A leucine in a loop of the target, a GGDEF domain-containing protein from Lactobacillus, meets the starting 64-residue minibinder with both its side chain and its backbone. Every structure and binding effect described here is a computational prediction, not a measurement.

Target sequence: MEKSEFLSENDLLTGIRNRNYYQHEINNLLQAAQESVTYVFCDVNGLHETNNKFGHEAGDRMLIALASELAKSFGQDMSFRFGGDEFLAIALDERLDKVQAKSDQILSNLKKQCYHVSIGIKQAKADHLNVSDLLYQADKAMRKSKEEFYKKAESDRQAR

Starting binder: QRRAEIEAVVERYRDVLRAYRERARPELEGPPPYMLGFRYDNLIIYAALHEDGSITPIDFVDLN

Structure prediction before any mutation:
Amino acid sequence: MEKSEFLSENDLLTGIRNRNYYQHEINNLLQAAQESVTYVFCDVNGLHETNNKFGHEAGDRMLIALASELAKSFGQDMSFRFGGDEFLAIALDERLDKVQAKSDQILSNLKKQCYHVSIGIKQAKADHLNVSDLLYQADKAMRKSKEEFYKKAESDRQAR
Amino acid sequence: QRRAEIEAVVERYRDVLRAYRERARPELEGPPPYMLGFRYDNLIIYAALHEDGSITPIDFVDLN
């Protein structure tokens, strides 16, 4: 792989794959699946607020922390930063309860650093896979979790 | 102990990290220092790259 192609495939900040790599390689990557594909869609809560309060370097450390957890649990080649604060990890042929356990551990590790992340998980069978729908459903699950997080935070503030 | 490991990894790959910075230079945006994650060998190595050429270690991930 030429060095310019390498930079076009990996996110400079986090060292995991970028959106361009996902778009061009996803169908090839999913060909290895025999049973199931699980999408784990993630969003970093409060990135803009962290950047504003503690500076851009603090926000970058949040993004690195999430990316490193994803790379350890799912592999660098199956972990992606789509942009800004949105991430995807993919598990092939893993049981859903094990992917959920990995994700719970990631959330626990990040919470110890005072980082909050919203995660949506969706599994599909490999033999009738609709990649666009799988991504949409995981994203939707993540956004629902994120909305519930901010509704609770606003309710707690108002109840004071 | 972990900090000593991080420092040793970054120092071992210092020249690779500087070479990577130079290749990434056209895509670097915003003010320094530039925080970068570089995949090399079975590692992702995280460091901040300062304008004076110095490198601040942040972390690494062993992908094995």

That leucine is L12. The binder's first strand runs alongside it, with G37 forming backbone hydrogen bonds to target L12 and L13. The binder's helix lies against target K3, F6 and L12, while its other strands reach T14, G15 and the helix carrying I64 and S68. Each variant is made from the parent, meaning the best design so far, and compared with it.

## Y20R+R23A

In the binder's helix, Y20 rests against target F6 and L12, and R23 against K3. Y20R+R23A is a predicted loss for binding. The variant cannot be placed reliably on the target. A charged arginine probably suits the hydrophobic F6 and L12 less than a ring does, though the shortening at position 23 may contribute.

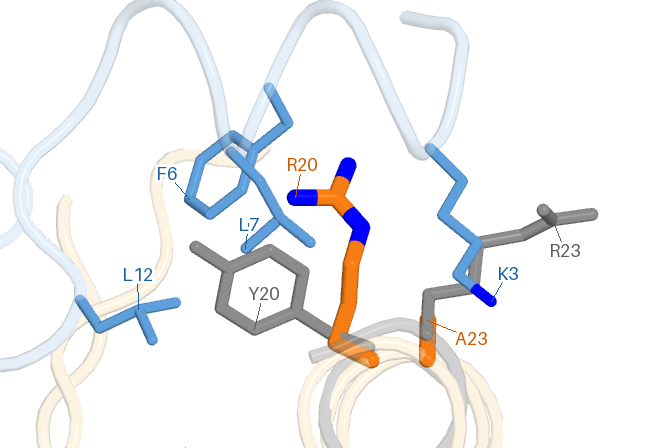
Y20R and R23A near target K3, F6, L7 and L12, with old side chains in gray, new ones in orange and target residues in blue. These views use one predicted model apiece and draw its polar contacts as dashes; a bond that most other predictions lack is treated as absent in the text.

## L36K+Y46R

Binder L36, in the first strand, touches target L12. Y46, in the second, hydrogen-bonds to the T14 backbone and contacts T14, I64 and S68. L36K+Y46R is modelled as a much weaker binder than the parent, with no dependable binding geometry. Both edits bring charge next to hydrophobic side chains, so either could be costly.

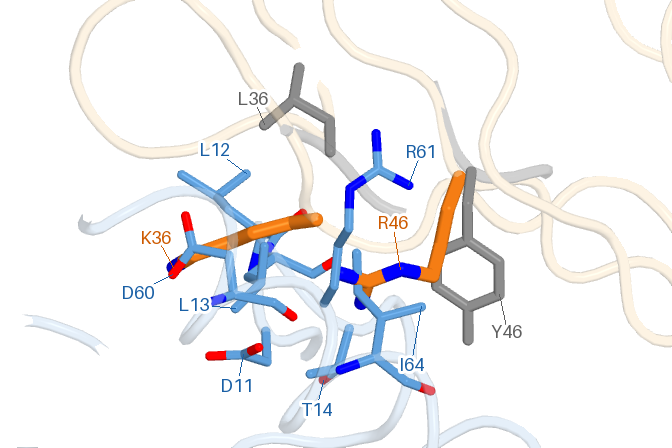
L36K and Y46R, laid onto the parent's pose, near target L12, T14 and I64.

## R21V+M35P+I58L

Binder M35, in the first strand, lies along target E57, D60, R61 and I64. I58 grazes R61, and R21 has no lasting contact. The R21V+M35P+I58L variant is predicted to bind less avidly than the parent.

P35 touches L13 and D60, while V21 and L58 make no stable contact. Binder Y46 trades its packing against S68 for a hydrogen bond, and I44 loses G15. Proline may distort the strand, but its effect is not isolated.

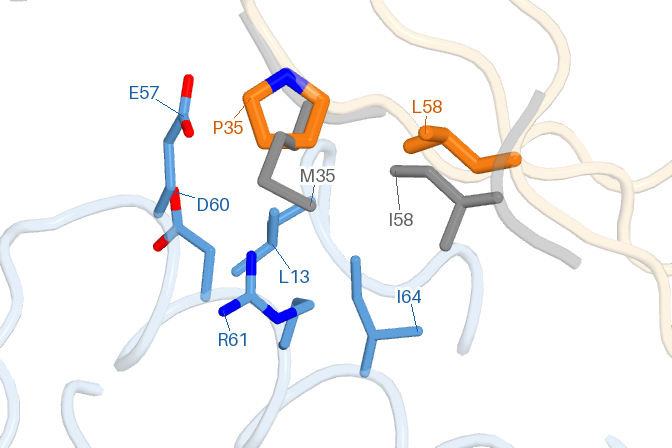
M35P and I58L near target L13, E57, D60, R61 and I64.

## R23P+G37A+L63Y

Binder R23 touches target K3, G37 pairs with the L12 and L13 backbone, and the loop residue L63 meets A71 and Q76. Predicted binding after R23P+G37A+L63Y is far worse than the parent's, and the placement becomes uncertain. Proline can break a helix, a methyl group could crowd the backbone pairing, and tyrosine adds bulk. Any of these might be responsible.

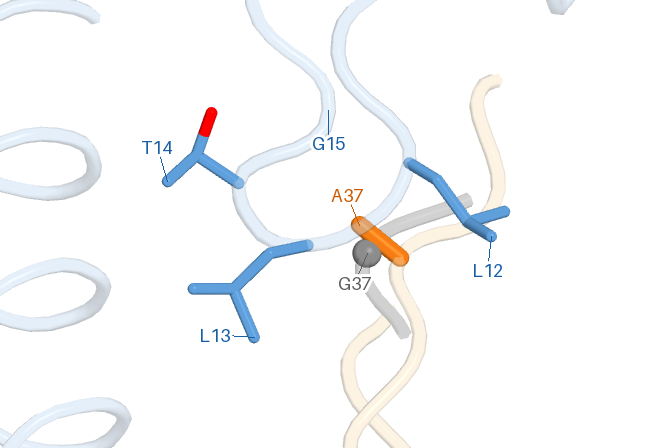
G37A beside target L12, L13, T14 and G15.

## E27V

E27, in the binder's helix, only brushes target L7 and L12. E27V is a computed loss for binding, leaving no trustworthy arrangement of the complex. Such faint contacts do not explain the result, although valine's low preference for helices may matter.

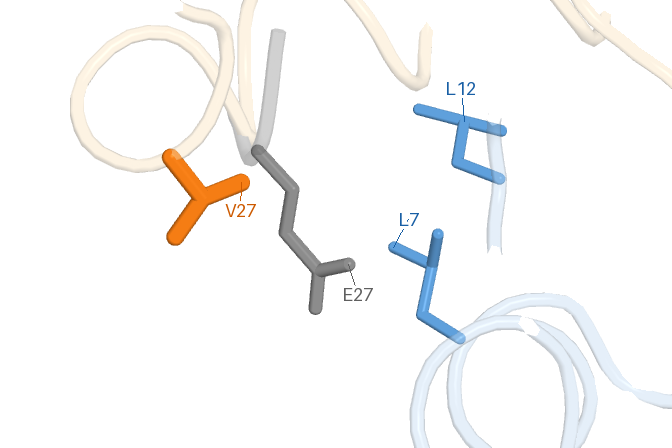
E27V near target L7 and L12.

## A24M+P33A

Binder A24, in the helix, is in marginal contact with target L12, as is the loop residue P33 with E57. A24M+P33A is expected to be a much weaker binder than the parent, and its position is unresolved. Methionine may be too large here, or the loop may need proline's rigidity. The contacts cannot settle the question.

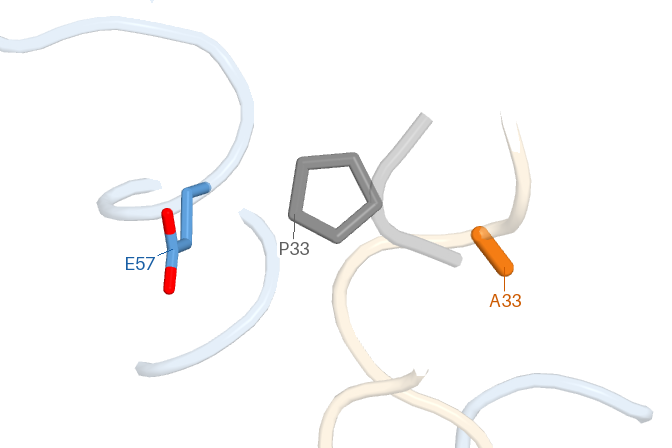
P33A, laid onto the parent's pose, near target E57.

## Y46H

Binder Y46 combines a hydrogen bond to the target's T14 backbone with packing against T14, I64 and S68. The Y46H variant is expected to bind less avidly than the parent. No reliable placement emerges. Histidine is also aromatic, but it is shorter and more polar, so it probably cannot both reach the backbone and cover I64.

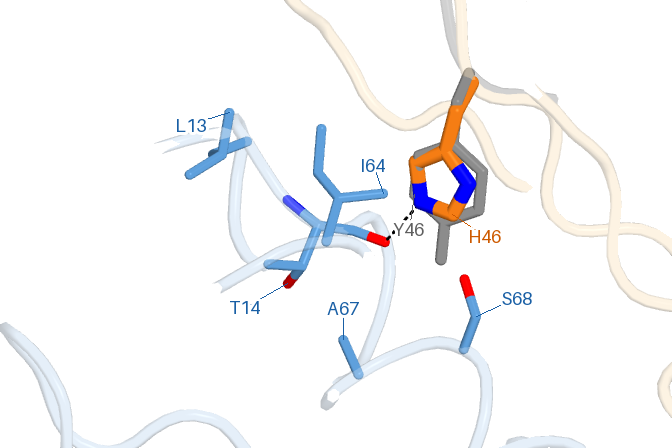
Y46H among target L13, T14, I64, A67 and S68.

## R21V+R23E+M35L

Binder R21 has no regular partner, R23 touches target K3, and M35 spans E57, D60, R61 and I64. Predicted binding after R21V+R23E+M35L is better than the parent's, and this variant becomes the new parent.

E23 touches and hydrogen-bonds to target S4, L35 keeps methionine's partners, and V21 stays out of contact. Binder E27 gains a salt bridge with K3, and Y20 a hydrogen bond to the L12 backbone, while I44 loses Q76 and Y46 loses S68. Replacing positive charge with negative near K3 plausibly helps, but no edit can be credited alone.

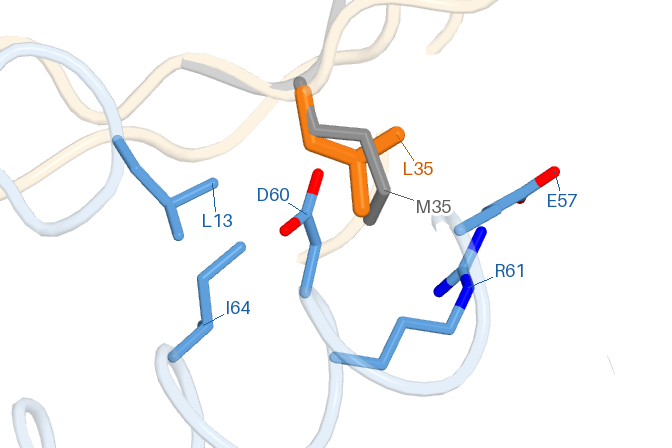
M35L against target L13, E57, D60, R61 and I64.

## L36E

Binder L36 sits against target L12, next to the paired backbone of G37. L36E is a large predicted loss for binding, with no convincing fit to the target. Because the edit stands alone, it suggests that this position needs a nonpolar surface: a carboxylate against leucine would give up water and find no compensating partner.

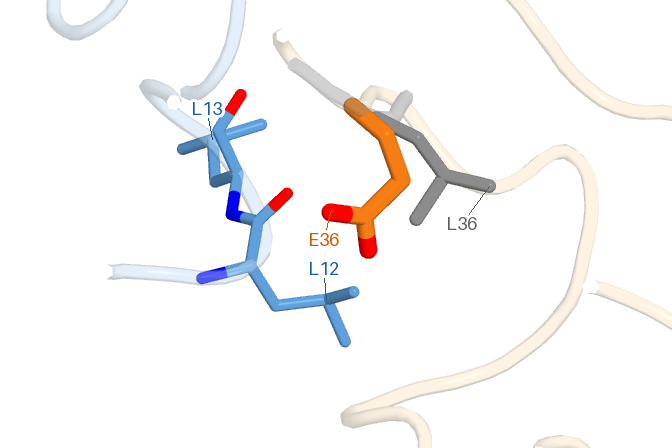
L36E, laid onto the parent's pose, near target L12 and L13.

## I44A

I44, in the binder's second strand, covers target G15. I44A is computed to be a far weaker binder than the parent, and the complex is poorly defined. Glycine offers no side chain, so the binder presumably has to supply the bulk that fills this space. Alanine would leave a gap and may also weaken the strand.

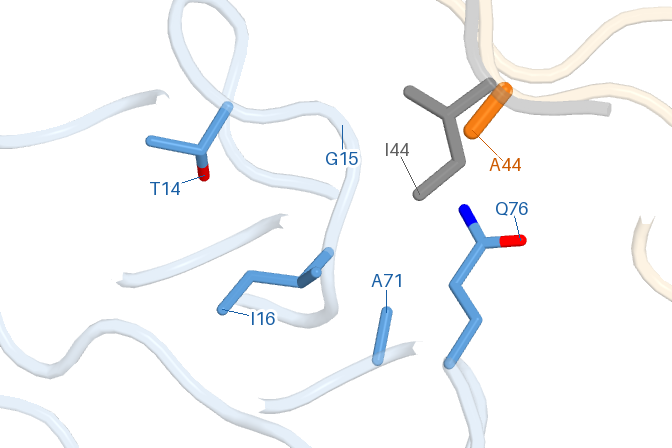
I44A near target T14, G15, I16, A71 and Q76.

## L36W+D41K

Binder L36 contacts target L12, and the loop residue D41 just reaches Q76. The L36W+D41K variant is predicted to bind much less avidly than the parent. Where it would sit is unclear. Tryptophan may be too bulky beside L12, though the charge reversal at position 41 could also be to blame.

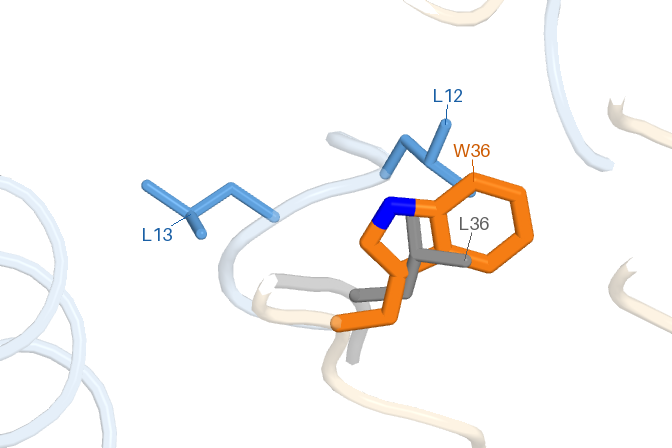
L36W beside target L12 and L13.

## Y46M+V61Q

Binder Y46 hydrogen-bonds to target T14 and touches I64, while V61, in the third strand, leans on S68 and K72. Modelled binding after Y46M+V61Q is far worse than the parent's, without a credible placement. Methionine lacks tyrosine's hydroxyl and flat ring, and glutamine replaces a compact nonpolar group with a flexible polar one. Both may count.

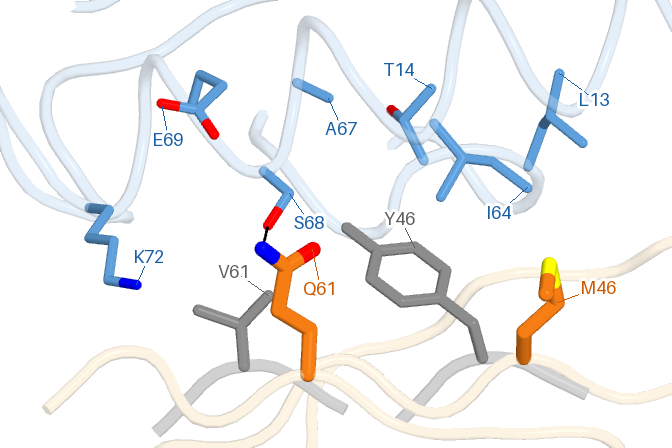
Y46M and V61Q near target T14, I64, S68 and K72.

## L36Y+F38Y

On either side of G37, binder L36 touches target L12 and F38 touches F6. L36Y+F38Y is a predicted gain for binding, and both edits are carried forward.

The tyrosines keep the same partners. Binder Y20 gains L7 but loses its hydrogen bond to L12, and E23 shifts from S4 to K3. The rings may cover this hydrophobic patch more fully while leaving their hydroxyls in water, but their separate contributions are unknown.

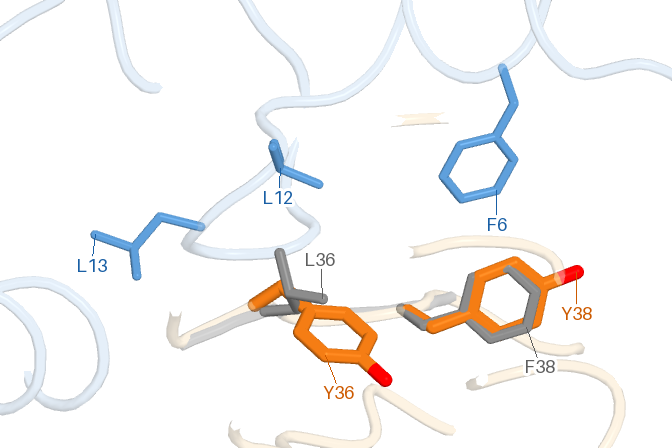
L36Y and F38Y near target F6, L12 and L13.

## R39N

R39, in the binder's first strand, hydrogen-bonds to target Q76 and forms a salt bridge with D77. It also presses against the positively charged R17. R39N is predicted to be a much stronger binder than the parent and takes its place.

N39 nestles against F6 and Q76, binder I44 regains Q76, and E23 regains S4. Relief of the repulsion with R17 probably outweighs the lost bonds. A salt bridge is best judged together with the other charges around it.

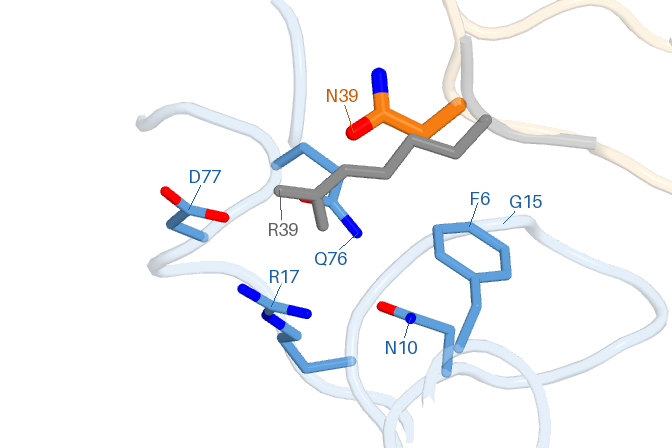
R39N among target F6, R17, Q76 and D77.

## A24L+L35N

Binder A24 now fits against target L7 and L12, and L35 against E57 and I64. The A24L+L35N variant is expected to bind far less avidly than the parent.

L24 touches only L7, and N35 exchanges its packing for a hydrogen bond to D60. Binder Y20 loses L7 and L12, and E23 loses its bond to the S4 backbone. The larger residue at 24 may push the helix away, while asparagine gives up nonpolar contact with I64.

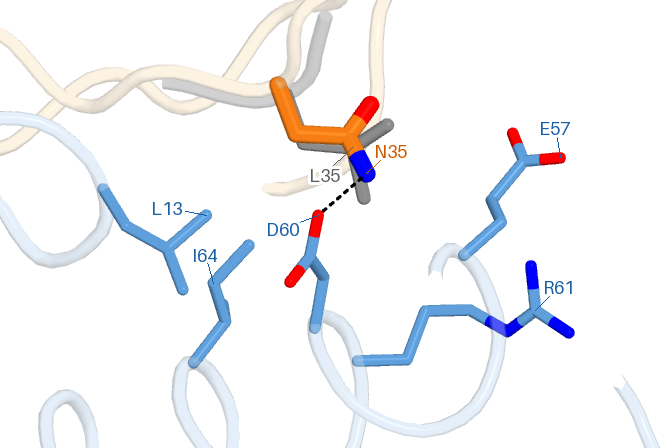
L35N near target L13, E57, D60, R61 and I64.

## Y36W+Y46I+L63V

Binder Y36 touches target L12, Y46 engages T14 and I64, and L63 meets A71. Expected binding after Y36W+Y46I+L63V is far worse than the parent's, and no orientation is well supported. Isoleucine cannot make tyrosine's side-chain hydrogen bond, tryptophan may crowd L12, and valine may fall short of A71. These effects cannot be separated.

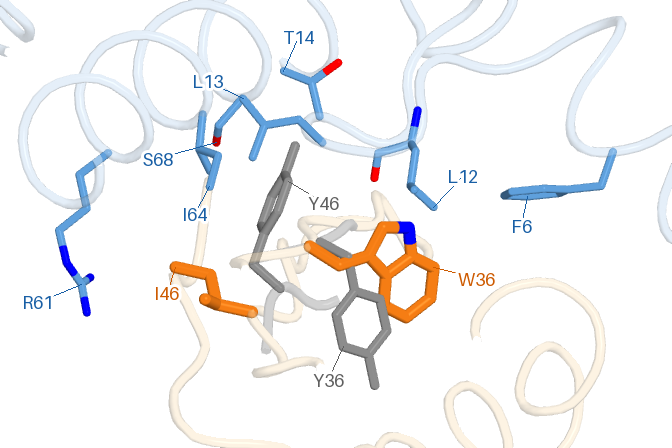
Y36W and Y46I near target F6, L12, T14 and I64.

## E23H+L28V+Y46W

Binder E23 hydrogen-bonds to target S4 and touches K3 and L7. L28, in a loop, skims L12, and Y46 holds T14 and I64. E23H+L28V+Y46W is a large computed loss for binding, with an unsettled interface. Histidine removes the negative charge near K3, and tryptophan puts its hydrogen-bond donor in a different place from tyrosine's. Either could matter, as could the shorter residue at 28.

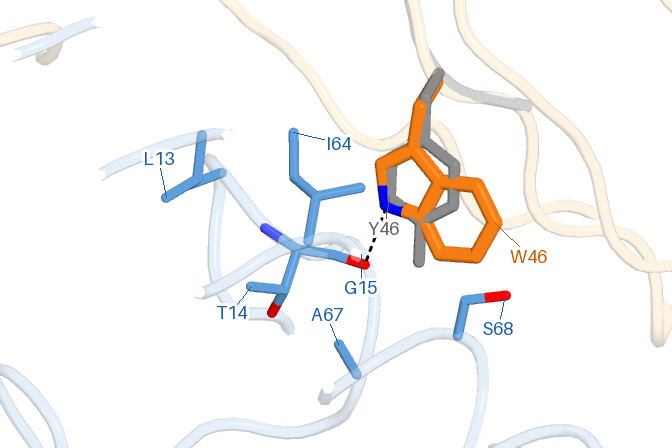
Y46W near target T14, G15, I64 and S68.

## Y36F+V61N

Binder Y36 lies against target L12, and V61 against S68 and K72. Y36F+V61N is modelled as a much weaker binder than the parent.

F36 still touches L12, but N61 has no persistent partner, and binder L63 loses A71. New hydrogen bonds to Q76, from binder N39 and the L43 backbone, apparently do not compensate. The pattern suggests a loosened third strand, though the missing hydroxyl at 36 may also matter.

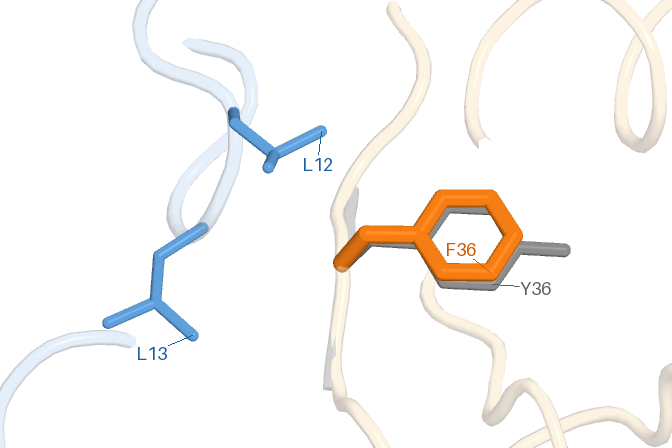
Y36F beside target L12 and L13.

## Y20F+L35G+I58V

Binder Y20 covers target F6, L7 and L12, L35 touches E57 and I64, and I58 lightly contacts R61. The Y20F+L35G+I58V variant is predicted to bind far less avidly than the parent, and its docking is uncertain. Glycine removes a whole side chain and makes the strand more flexible. That seems the most disruptive change, but none of the three is tested alone.

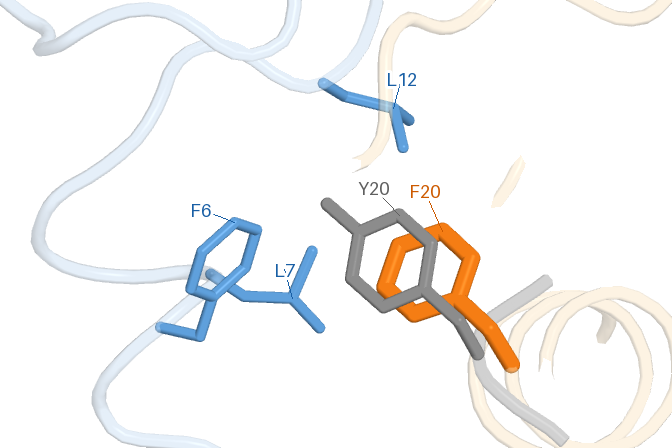
Y20F, laid onto the parent's pose, near target F6, L7 and L12.

## What the predictions favor

The best design overall carries R21V+R23E+M35L+L36Y+F38Y+R39N. It is predicted to bind far better than the starting binder, and its interface is modelled with confidence.

Final binder: QRRAEIEAVVERYRDVLRAYVEEARPELEGPPPYLYGYNYDNLIIYAALHEDGSITPIDFVDLN

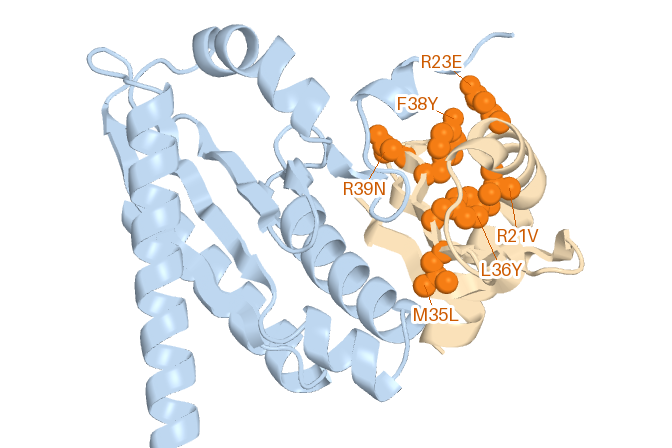
The whole final complex, with the target in pale blue, the binder in pale orange and side chains that differ from the start as orange spheres.

The predictions favor a binder that pairs its backbone with target L12 and L13 through G37 and surrounds that pairing with close-fitting side chains. Binder tyrosines at 20, 36 and 38, with a small alanine at 24, cover the hydrophobic patch of F6, L7 and L12. Binder L35 and Y46 meet I64, with Y46 also hydrogen-bonding to the T14 backbone. I44 supplies bulk over target G15, and the nonpolar V61 and L63 reach S68, K72 and A71.

Around the edges, the predictions favor glutamates at binder 23 and 27, facing target K3 and S4, and a short, neutral residue at 39 instead of an arginine beside R17.

The clearest changes to avoid, each tested alone, are a negative charge at binder 36, alanine at 44, histidine at 46 and valine at 27. Every variant that replaces Y46 has weaker predicted binding. Edits tested only in combination also argue, less firmly, against tryptophan at 36, larger residues at 24, polar residues at 61, and proline, glycine or asparagine at 35.